Side-chain changes in a minibinder against transcription elongation factor GreA

The target was bacterial transcription elongation factor GreA: MMTEQETMVSQEKFDEMVKELENLKTVRRTEIAKNLEYARSLGDLSENAEYQEARDLQAATEERIRKLEELVKRAKIVTDGKKKDVVGFGSSVVIKKDGGSDMHEYMIVGSEEADMRAHKLSHVSPLGAALMGKRKGDSFTFETPNGKQTYHVEKVA

The starting binder had 66 residues: RRRRPRGPLRRVTVTVPGNTAADRRATKERILRRYPDIDPDDLTMAFAFMVPLPDGRWALTFEVPQ

Structure prediction before any mutation:
Amino acid sequence: MMTEQETMVSQEKFDEMVKELENLKTVRRTEIAKNLEYARSLGDLSENAEYQEARDLQAATEERIRKLEELVKRAKIVTDGKKKDVVGFGSSVVIKKDGGSDMHEYMIVGSEEADMRAHKLSHVSPLGAALMGKRKGDSFTFETPNGKQTYHVEKVA
Amino acid sequence: RRRRPRGPLRRVTVTVPGNTAADRRATKERILRRYPDIDPDDLTMAFAFMVPLPDGRWALTFEVPQ
């Protein structure tokens, strides 16, 4: 009993869509806006082929963003009874510094939702990217001001 | 993550040229020259949480005492 508006996708496809959406919203959107501002500052816009092309790219980019936002919102990830033990977008993960006892819980989110105070970690941040694809029991090393520190993945949900 | 209160803090954001070891090291050295008393745990988390900028650089945000 699915709603007719849900789109069923694999975890891998969902992660691809989120990654593309974030790139469009952070890198491409701002880059295009700067290009349009520069072209506008040069004068006669009605005969500027570069300006017209930048306008067309902006429109296409905004439409792609709108479509991807809708797809991400309505997506349902098909896991079919598989255990969710690999870190992906939307995962909650608990890590611990090697030699320490403190545990840190983060939720893997998009860059627009990233917030260190709320323990929301961008999937493309250095820590988030290091965690993507990890499992319970895995470890990784991260550089600190006092040298490298090993962290262990304690839980994935 | 809990830290010792040291009085009022202010937020500083700097641009990191990239996420290579050399870029991180150079940025860390630059920050430590300007803010030698920064909490090491705060700096570690700032690098861990940095987010991409449109031009392939990164935004690194940390807190320093007033």
């Amino acid at each position: 009993m699915m709603t007719e508006q849900e789109t069923m996708v694999s975890q891998e496809k969902f992660d691809e869509m989120v990654k593309e959406l974030e790139n469009l919203k952070t890198v491409r959107r701002t880059e295009i806006a700067k290009n349009l501002e520069y072209a506008r500052s040069l004068g006669d816009l009605s005969e500027n082929a570069e300006y017209q092309e930048a306008r067309d790219l902006q429109a296409a980019t905004e439409e792609r963003i709108r479509k991807l936002e809708e797809l991400v919102k309505r997506a349902k990830i098909v896991t079919d009874g598989k255990k969710k033990d690999v870190v992906g977008f939307g995962s909650s993960v608990v890590i611990k510094k090697d030699g320490g006892s403190d545990m840190h819980e983060y939720m893997i989110v998009g860059s627009e939702e990233a917030d260190m105070r709320a323990h929301k970690l961008s999937h493309v941040s250095p820590l988030g990217a290091a965690l993507m694809g990890k499992r319970k029991g895995d470890s990784f090393t991260f550089e600190t001001p006092n040298g490298k520190q090993t962290y262990h993945v304690e839980k994935v949900a | 993550r809990r830290r010792r209160p040291r009085g009022p803090l202010r937020r500083v954001t700097v641009t990191v040229p990239g996420n290579t070891a050399a870029d991180r090291r150079a940025t860390k050295e630059r920050i430590l020259r300007r803010y030698p008393d920064i909490d090491p745990d705060d700096l570690t988390m700032a690098f861990a949480f940095m987010v991409p900028l449109p031009d392939g650089r990164w935004a690194l945000t940390f807190e320093v005492p007033q």

Every structure and outcome here was computed, and none has been confirmed by experiment.

Relative to the starting binder, which was the first template, A48F+P52D was predicted to bind worse. Binder Ala48, in helix 2, had hydrogen-bonded through its backbone to target Ser125 and Leu127 while resting against Leu127 and Phe142. Binder Pro52 had covered target Val124. The variant could not be placed reliably, so either crowding at 48 or a charge beside valine may have been responsible.

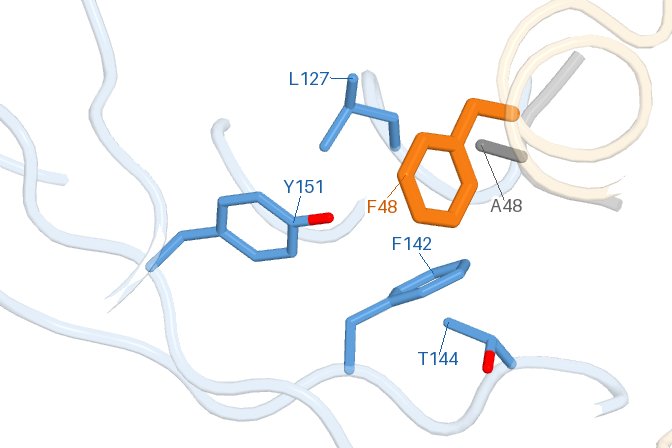
A48F with target Leu127, Phe142, Thr144 and Tyr151, the old side chain in gray, the new in orange and the target's residues in blue. Throughout, dashed lines are the polar contacts of just the one model drawn; the text goes by what most predictions agree on, which may be fewer bonds.

The P40I+A48Y variant lost predicted affinity. Binder Pro40 had made no lasting contact with the target, and the variant had no dependable binding position. Enlarging Ala48 was again a suspect, although replacing the proline could also have altered helix 2.

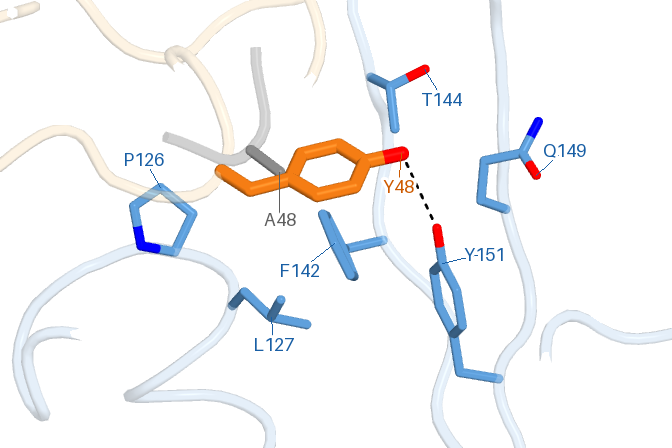
A48Y among target Pro126, Leu127, Phe142 and Tyr151.

For D42E+E63D, the computed consequence for complex formation was a large gain, and this became the template. In helix 2, binder Glu42 just reached target Met116 and Arg117, where aspartate had made no steady contact. In strand 3, the shorter Asp63 kept the salt bridge to target Arg117 and also lay against it. Binder Thr44 and Ala46 picked up target Pro145 and Met116 respectively, while binder Pro54 left target Val27. Helix 2 seemed better seated, but neither change could be credited alone.

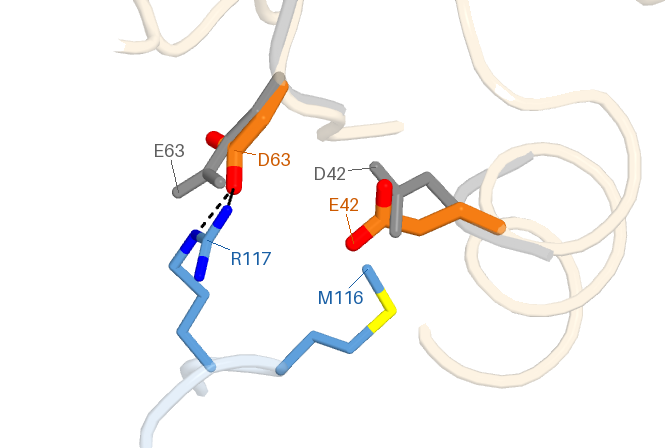
D42E+E63D near target Met116 and Arg117, with the old binder laid onto the new pose.

Against this template, A46V+D63Y was expected to bind worse. Binder Val46 still touched target Met116, and Tyr63 lay against target Arg117 but could not pair with its charge. The salt bridge from binder Arg11 to target Asp115 also disappeared, so lost charge pairing was a plausible cause.

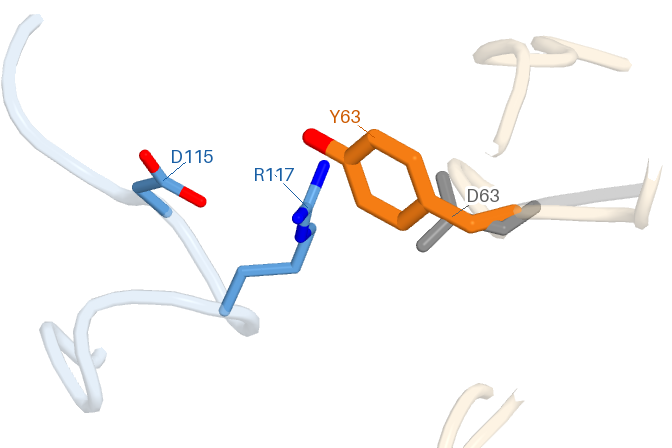
D63Y beside target Asp115 and Arg117.

The L9D+V51S variant kept about the same predicted affinity and was not carried forward. In strand 1, binder Asp9 formed a salt bridge with target Arg117, which leucine had only grazed. In strand 2, Ser51 gave up valine's contact with target Ser111. The two effects may have cancelled, or both may have been small.

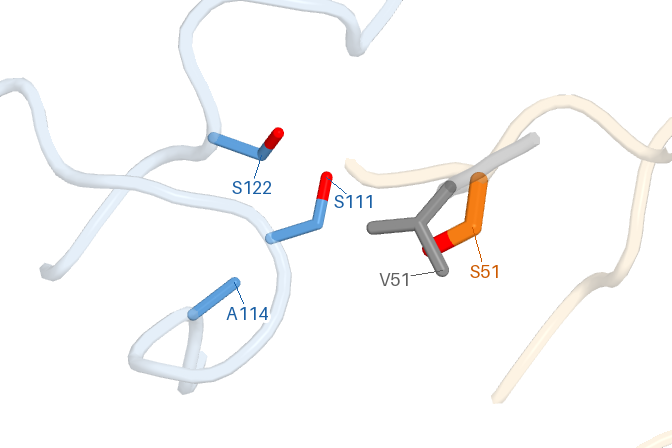
V51S near target Ser111, Ala114 and Ser122.

R11E+E42D brought a large loss in modelled binding. Binder Arg11 had paired with target Asp115 while sitting near the like charge of target Arg117, and Glu11 paired with that arginine instead. Shortening binder residue 42 removed its light contacts, and Ala46 came away from target Met116. The new salt bridge was evidently not enough, though the cost could not be assigned to either change.

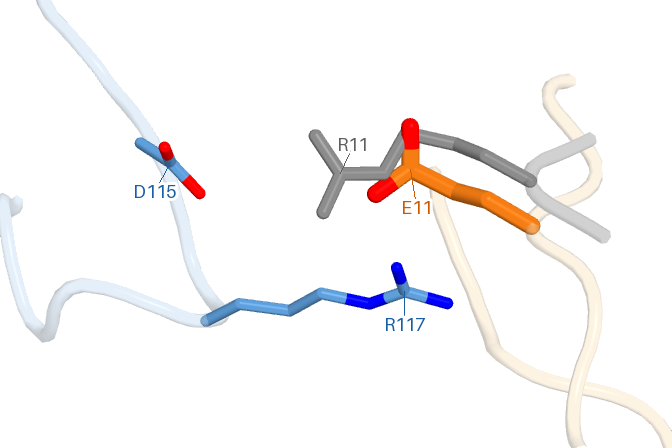
R11E with target Asp115 and Arg117.

Compared with the template, T15I+R24L was predicted to bind far better, and both changes were carried forward. In helix 1, binder Arg24 had leaned on target Pro145, whereas Leu24 lay along Glu143, Thr144 and Pro145. A compact nonpolar side chain probably suited this stretch. Binder residue 15, in strand 1, made no steady contact before or after, but isoleucine favors strands and might have helped the fold.

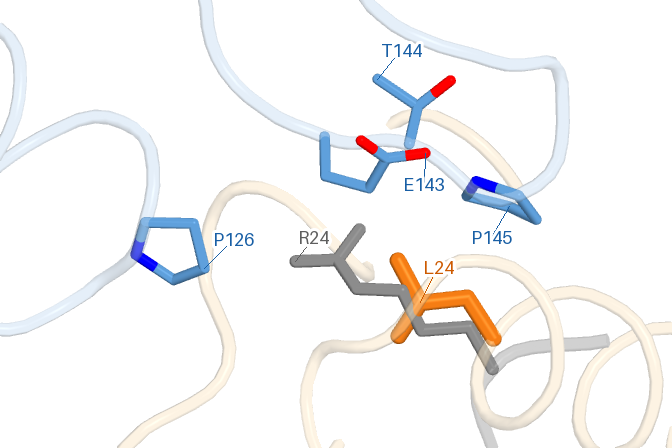
R24L beside target Pro126, Glu143, Thr144 and Pro145.

The T44H+A48Y variant lost computed affinity. Binder His44 added target Asn146 to threonine's contact with Pro145. Binder Tyr48 kept alanine's contacts, reached target Thr144 and hydrogen-bonded to target Tyr151. However, the binder shifted, parting its Arg11 from target Asp115 and its Met45 from target Met116. The larger side chains appeared to gain local contacts at the expense of the overall fit.

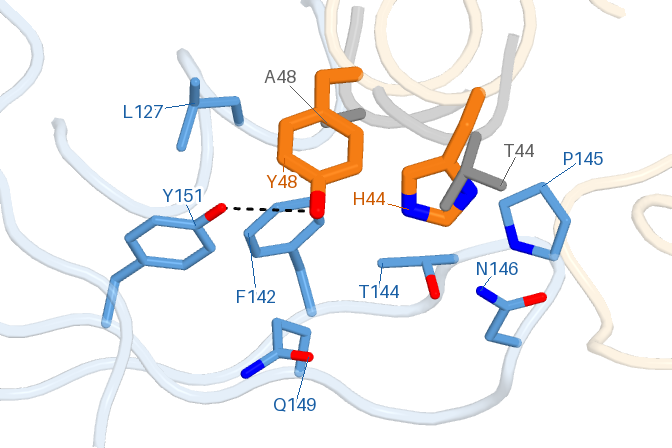
T44H+A48Y among target Leu127, Phe142, Pro145, Asn146 and Tyr151.

N19E+V51L made little difference to predicted complex formation, and the template stayed. In a binder loop, Asn19 had brushed target Pro126 and Glu143, and Glu19 brushed only the latter. Binder Leu51 met target Ser111 as valine had, so little changed at the interface.

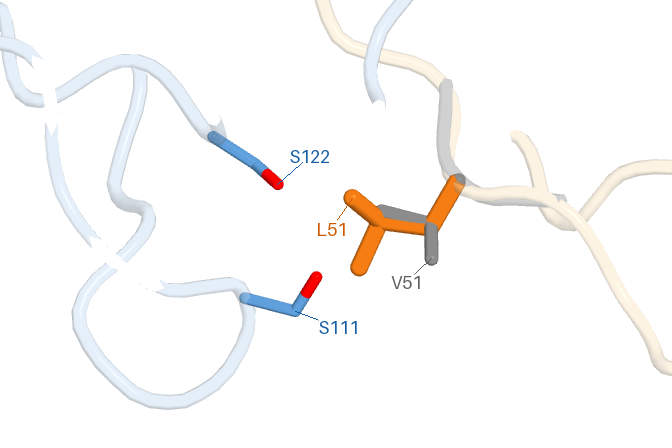
V51L near target Ser111 and Ser122, with the old binder laid onto the new pose.

Relative to the template, M50H+V51L was expected to bind far worse. Binder Met50, in the loop after helix 2, had rested on target Pro126, and the variant yielded no trustworthy complex. Since Leu51 had just been tolerated, the likelier cause was the more polar, less flexible histidine facing that proline.

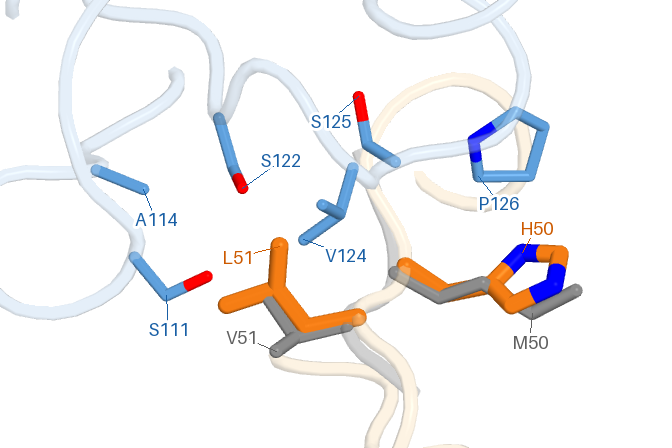
M50H+V51L with target Ser111, Val124 and Pro126, the variant laid onto the earlier design's pose.

The M45G+W58R variant lost much of its predicted affinity. Binder Met45 had contacted target Tyr106 and Met116, and binder Trp58, in strand 3, had covered target Pro126. No reliable placement remained. Glycine removes a side chain and tends to loosen helices, while arginine puts charge at a nonpolar contact, so either could have contributed.

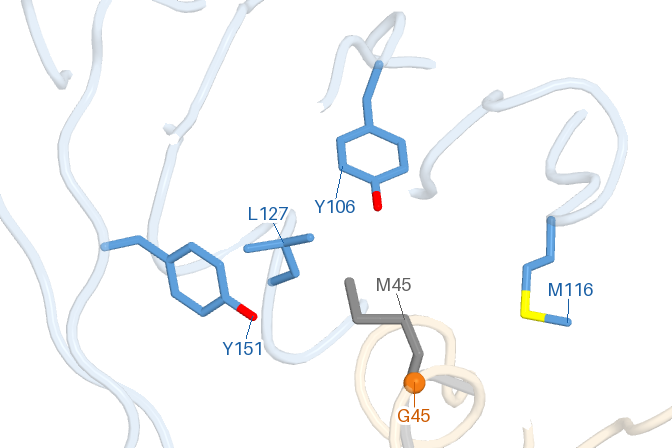
M45G near target Tyr106, Met116, Leu127 and Tyr151.

For E42D+F49E, the modelled result was a large loss of binding. Binder Phe49 had sat against target Tyr106, Met116 and Leu121, and binder Glu42 had skimmed Met116. The variant's position was uncertain, but burying a carboxylate in that hydrophobic patch would probably be costly.

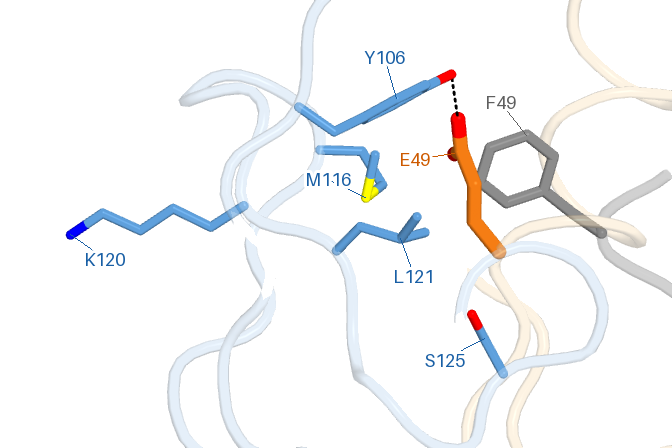
F49E facing target Tyr106, Met116 and Leu121.

Against the template, F47W+F49M was predicted to bind far worse. Binder Trp47 added target Pro126 to phenylalanine's contact with Pro145, and Met49 kept the partners of Phe49. Yet the binder moved: it gained contacts around target Pro145 and Asn146, while its Arg11, Lys28 and Thr44 lost their links to target Asp115, Asn146 and Pro145 respectively. This suggested that shape mattered as well as hydrophobicity.

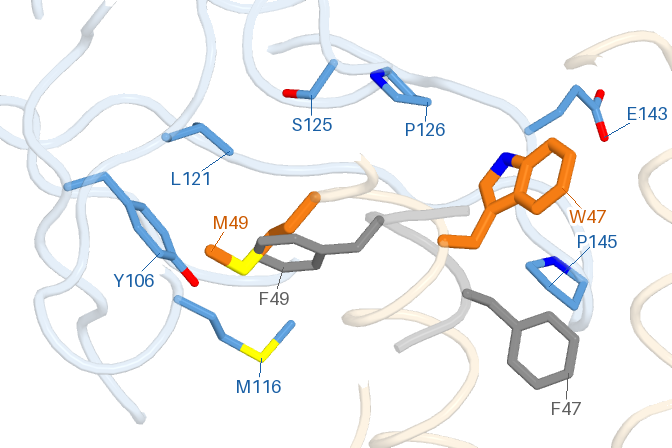
F47W+F49M with target Tyr106, Met116, Leu121, Pro126 and Pro145.

The N19Q+F49I variant fell sharply in computed affinity and had no dependable binding position. Binder residue 19 had been peripheral and had accepted glutamate, which pointed toward position 49. Branched isoleucine may have been a poor substitute for a flat ring against target Tyr106, Met116 and Leu121.

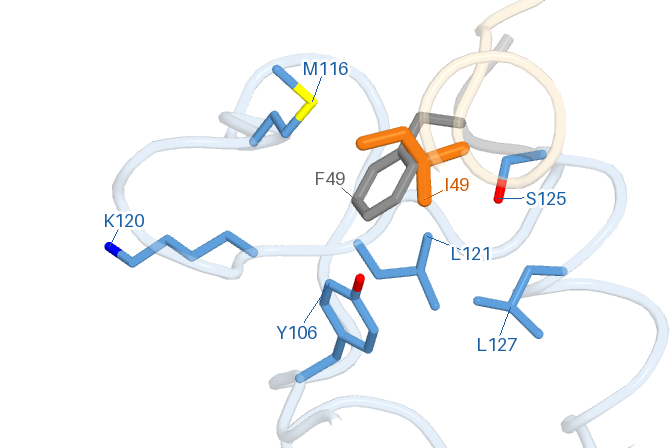
F49I among target Tyr106, Met116, Leu121 and Leu127.

E42Y+V51L produced a gain in predicted complex formation and became the template. Binder Tyr42 settled against target Met116, which glutamate had scarcely reached, and binder Ala46 regained a contact with that methionine that had lapsed with T15I+R24L. Binder Leu51 stayed on target Ser111. Its earlier neutral showing made the tyrosine ring the likelier contributor, although E42Y was not tested alone.

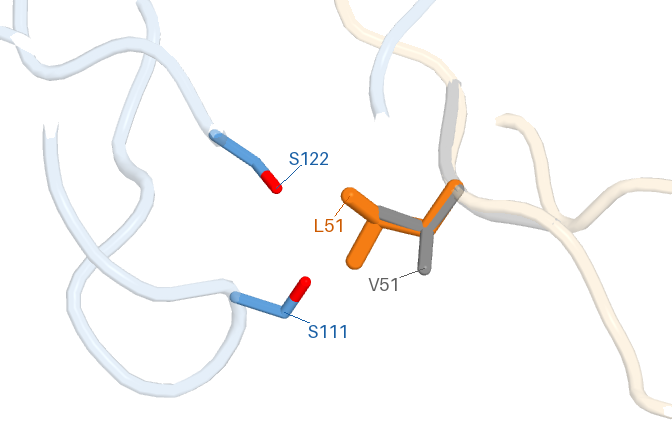
V51L beside target Ser111 and Ser122, with the old binder laid onto the new pose.

Relative to the new template, F49I+M50T was expected to bind far worse. It replaced the binder's ring against target Tyr106, Met116 and Leu121 and its methionine against target Pro126. The shorter, branched side chains may have covered both surfaces poorly, but the complex was too uncertain to show this.

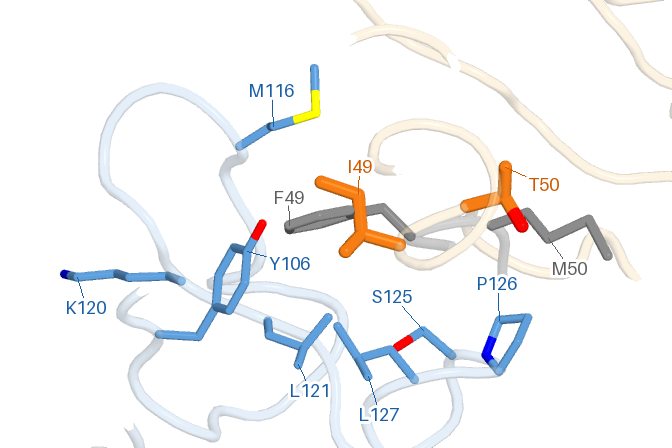
F49I+M50T near target Tyr106, Met116, Leu121 and Pro126.

The K28T+M50W variant lost a great deal of predicted affinity. Binder Lys28, in helix 1, had lain on target Pro145 and hydrogen-bonded to Asn146. Threonine may have been too short to do so, or tryptophan too bulky beside target Pro126. The variant could not be placed with confidence, and both explanations stayed open.

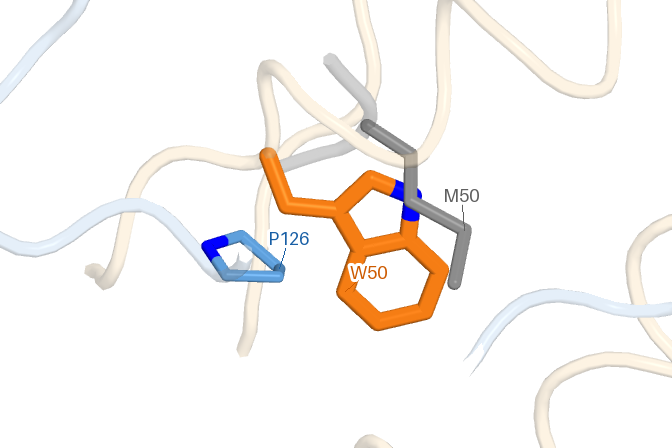
M50W beside target Pro126.

The best design carried T15I+R24L+D42Y+V51L+E63D and was predicted to bind far better than the start, with a confidently modelled interface. Its sequence was: RRRRPRGPLRRVTVIVPGNTAADLRATKERILRRYPDIDPDYLTMAFAFMLPLPDGRWALTFDVPQ

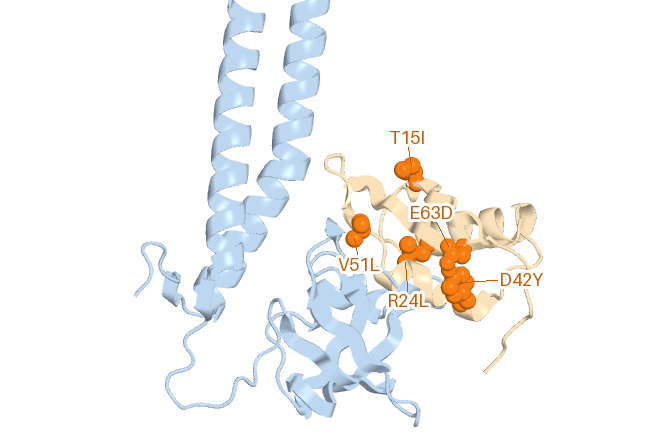
The final complex, with the target in pale blue, the binder in pale orange and the side chains that differ from the start as orange spheres.

The predictions favored a closely fitted, mostly nonpolar interface built on binder helix 2. Position 48 did best as a small alanine, with its backbone bonded to target Ser125 and Leu127. Position 49 did best as phenylalanine against target Tyr106, Met116 and Leu121, with binder Tyr42, Met45 and Ala46 also gathered around that methionine. Binder Met50 and Trp58 supplied nonpolar cover for target Pro126, as binder Pro52 did for target Val124. Binder Leu24, Lys28, Thr44 and Phe47 surrounded target Pro145.

Beyond that core, the predictions favored an acid at binder position 63, aspartate in the best design, paired with target Arg117. Binder positions 9, 19 and 51 appeared tolerant. Every variant that put an aromatic ring at 48 or replaced Phe49 or Met50 was predicted to bind worse, as was the one that removed Met45 and Trp58. Because changes always came in pairs, these preferences remained inferences, but they argued against adding bulk or charge to the core, even where doing so made new contacts.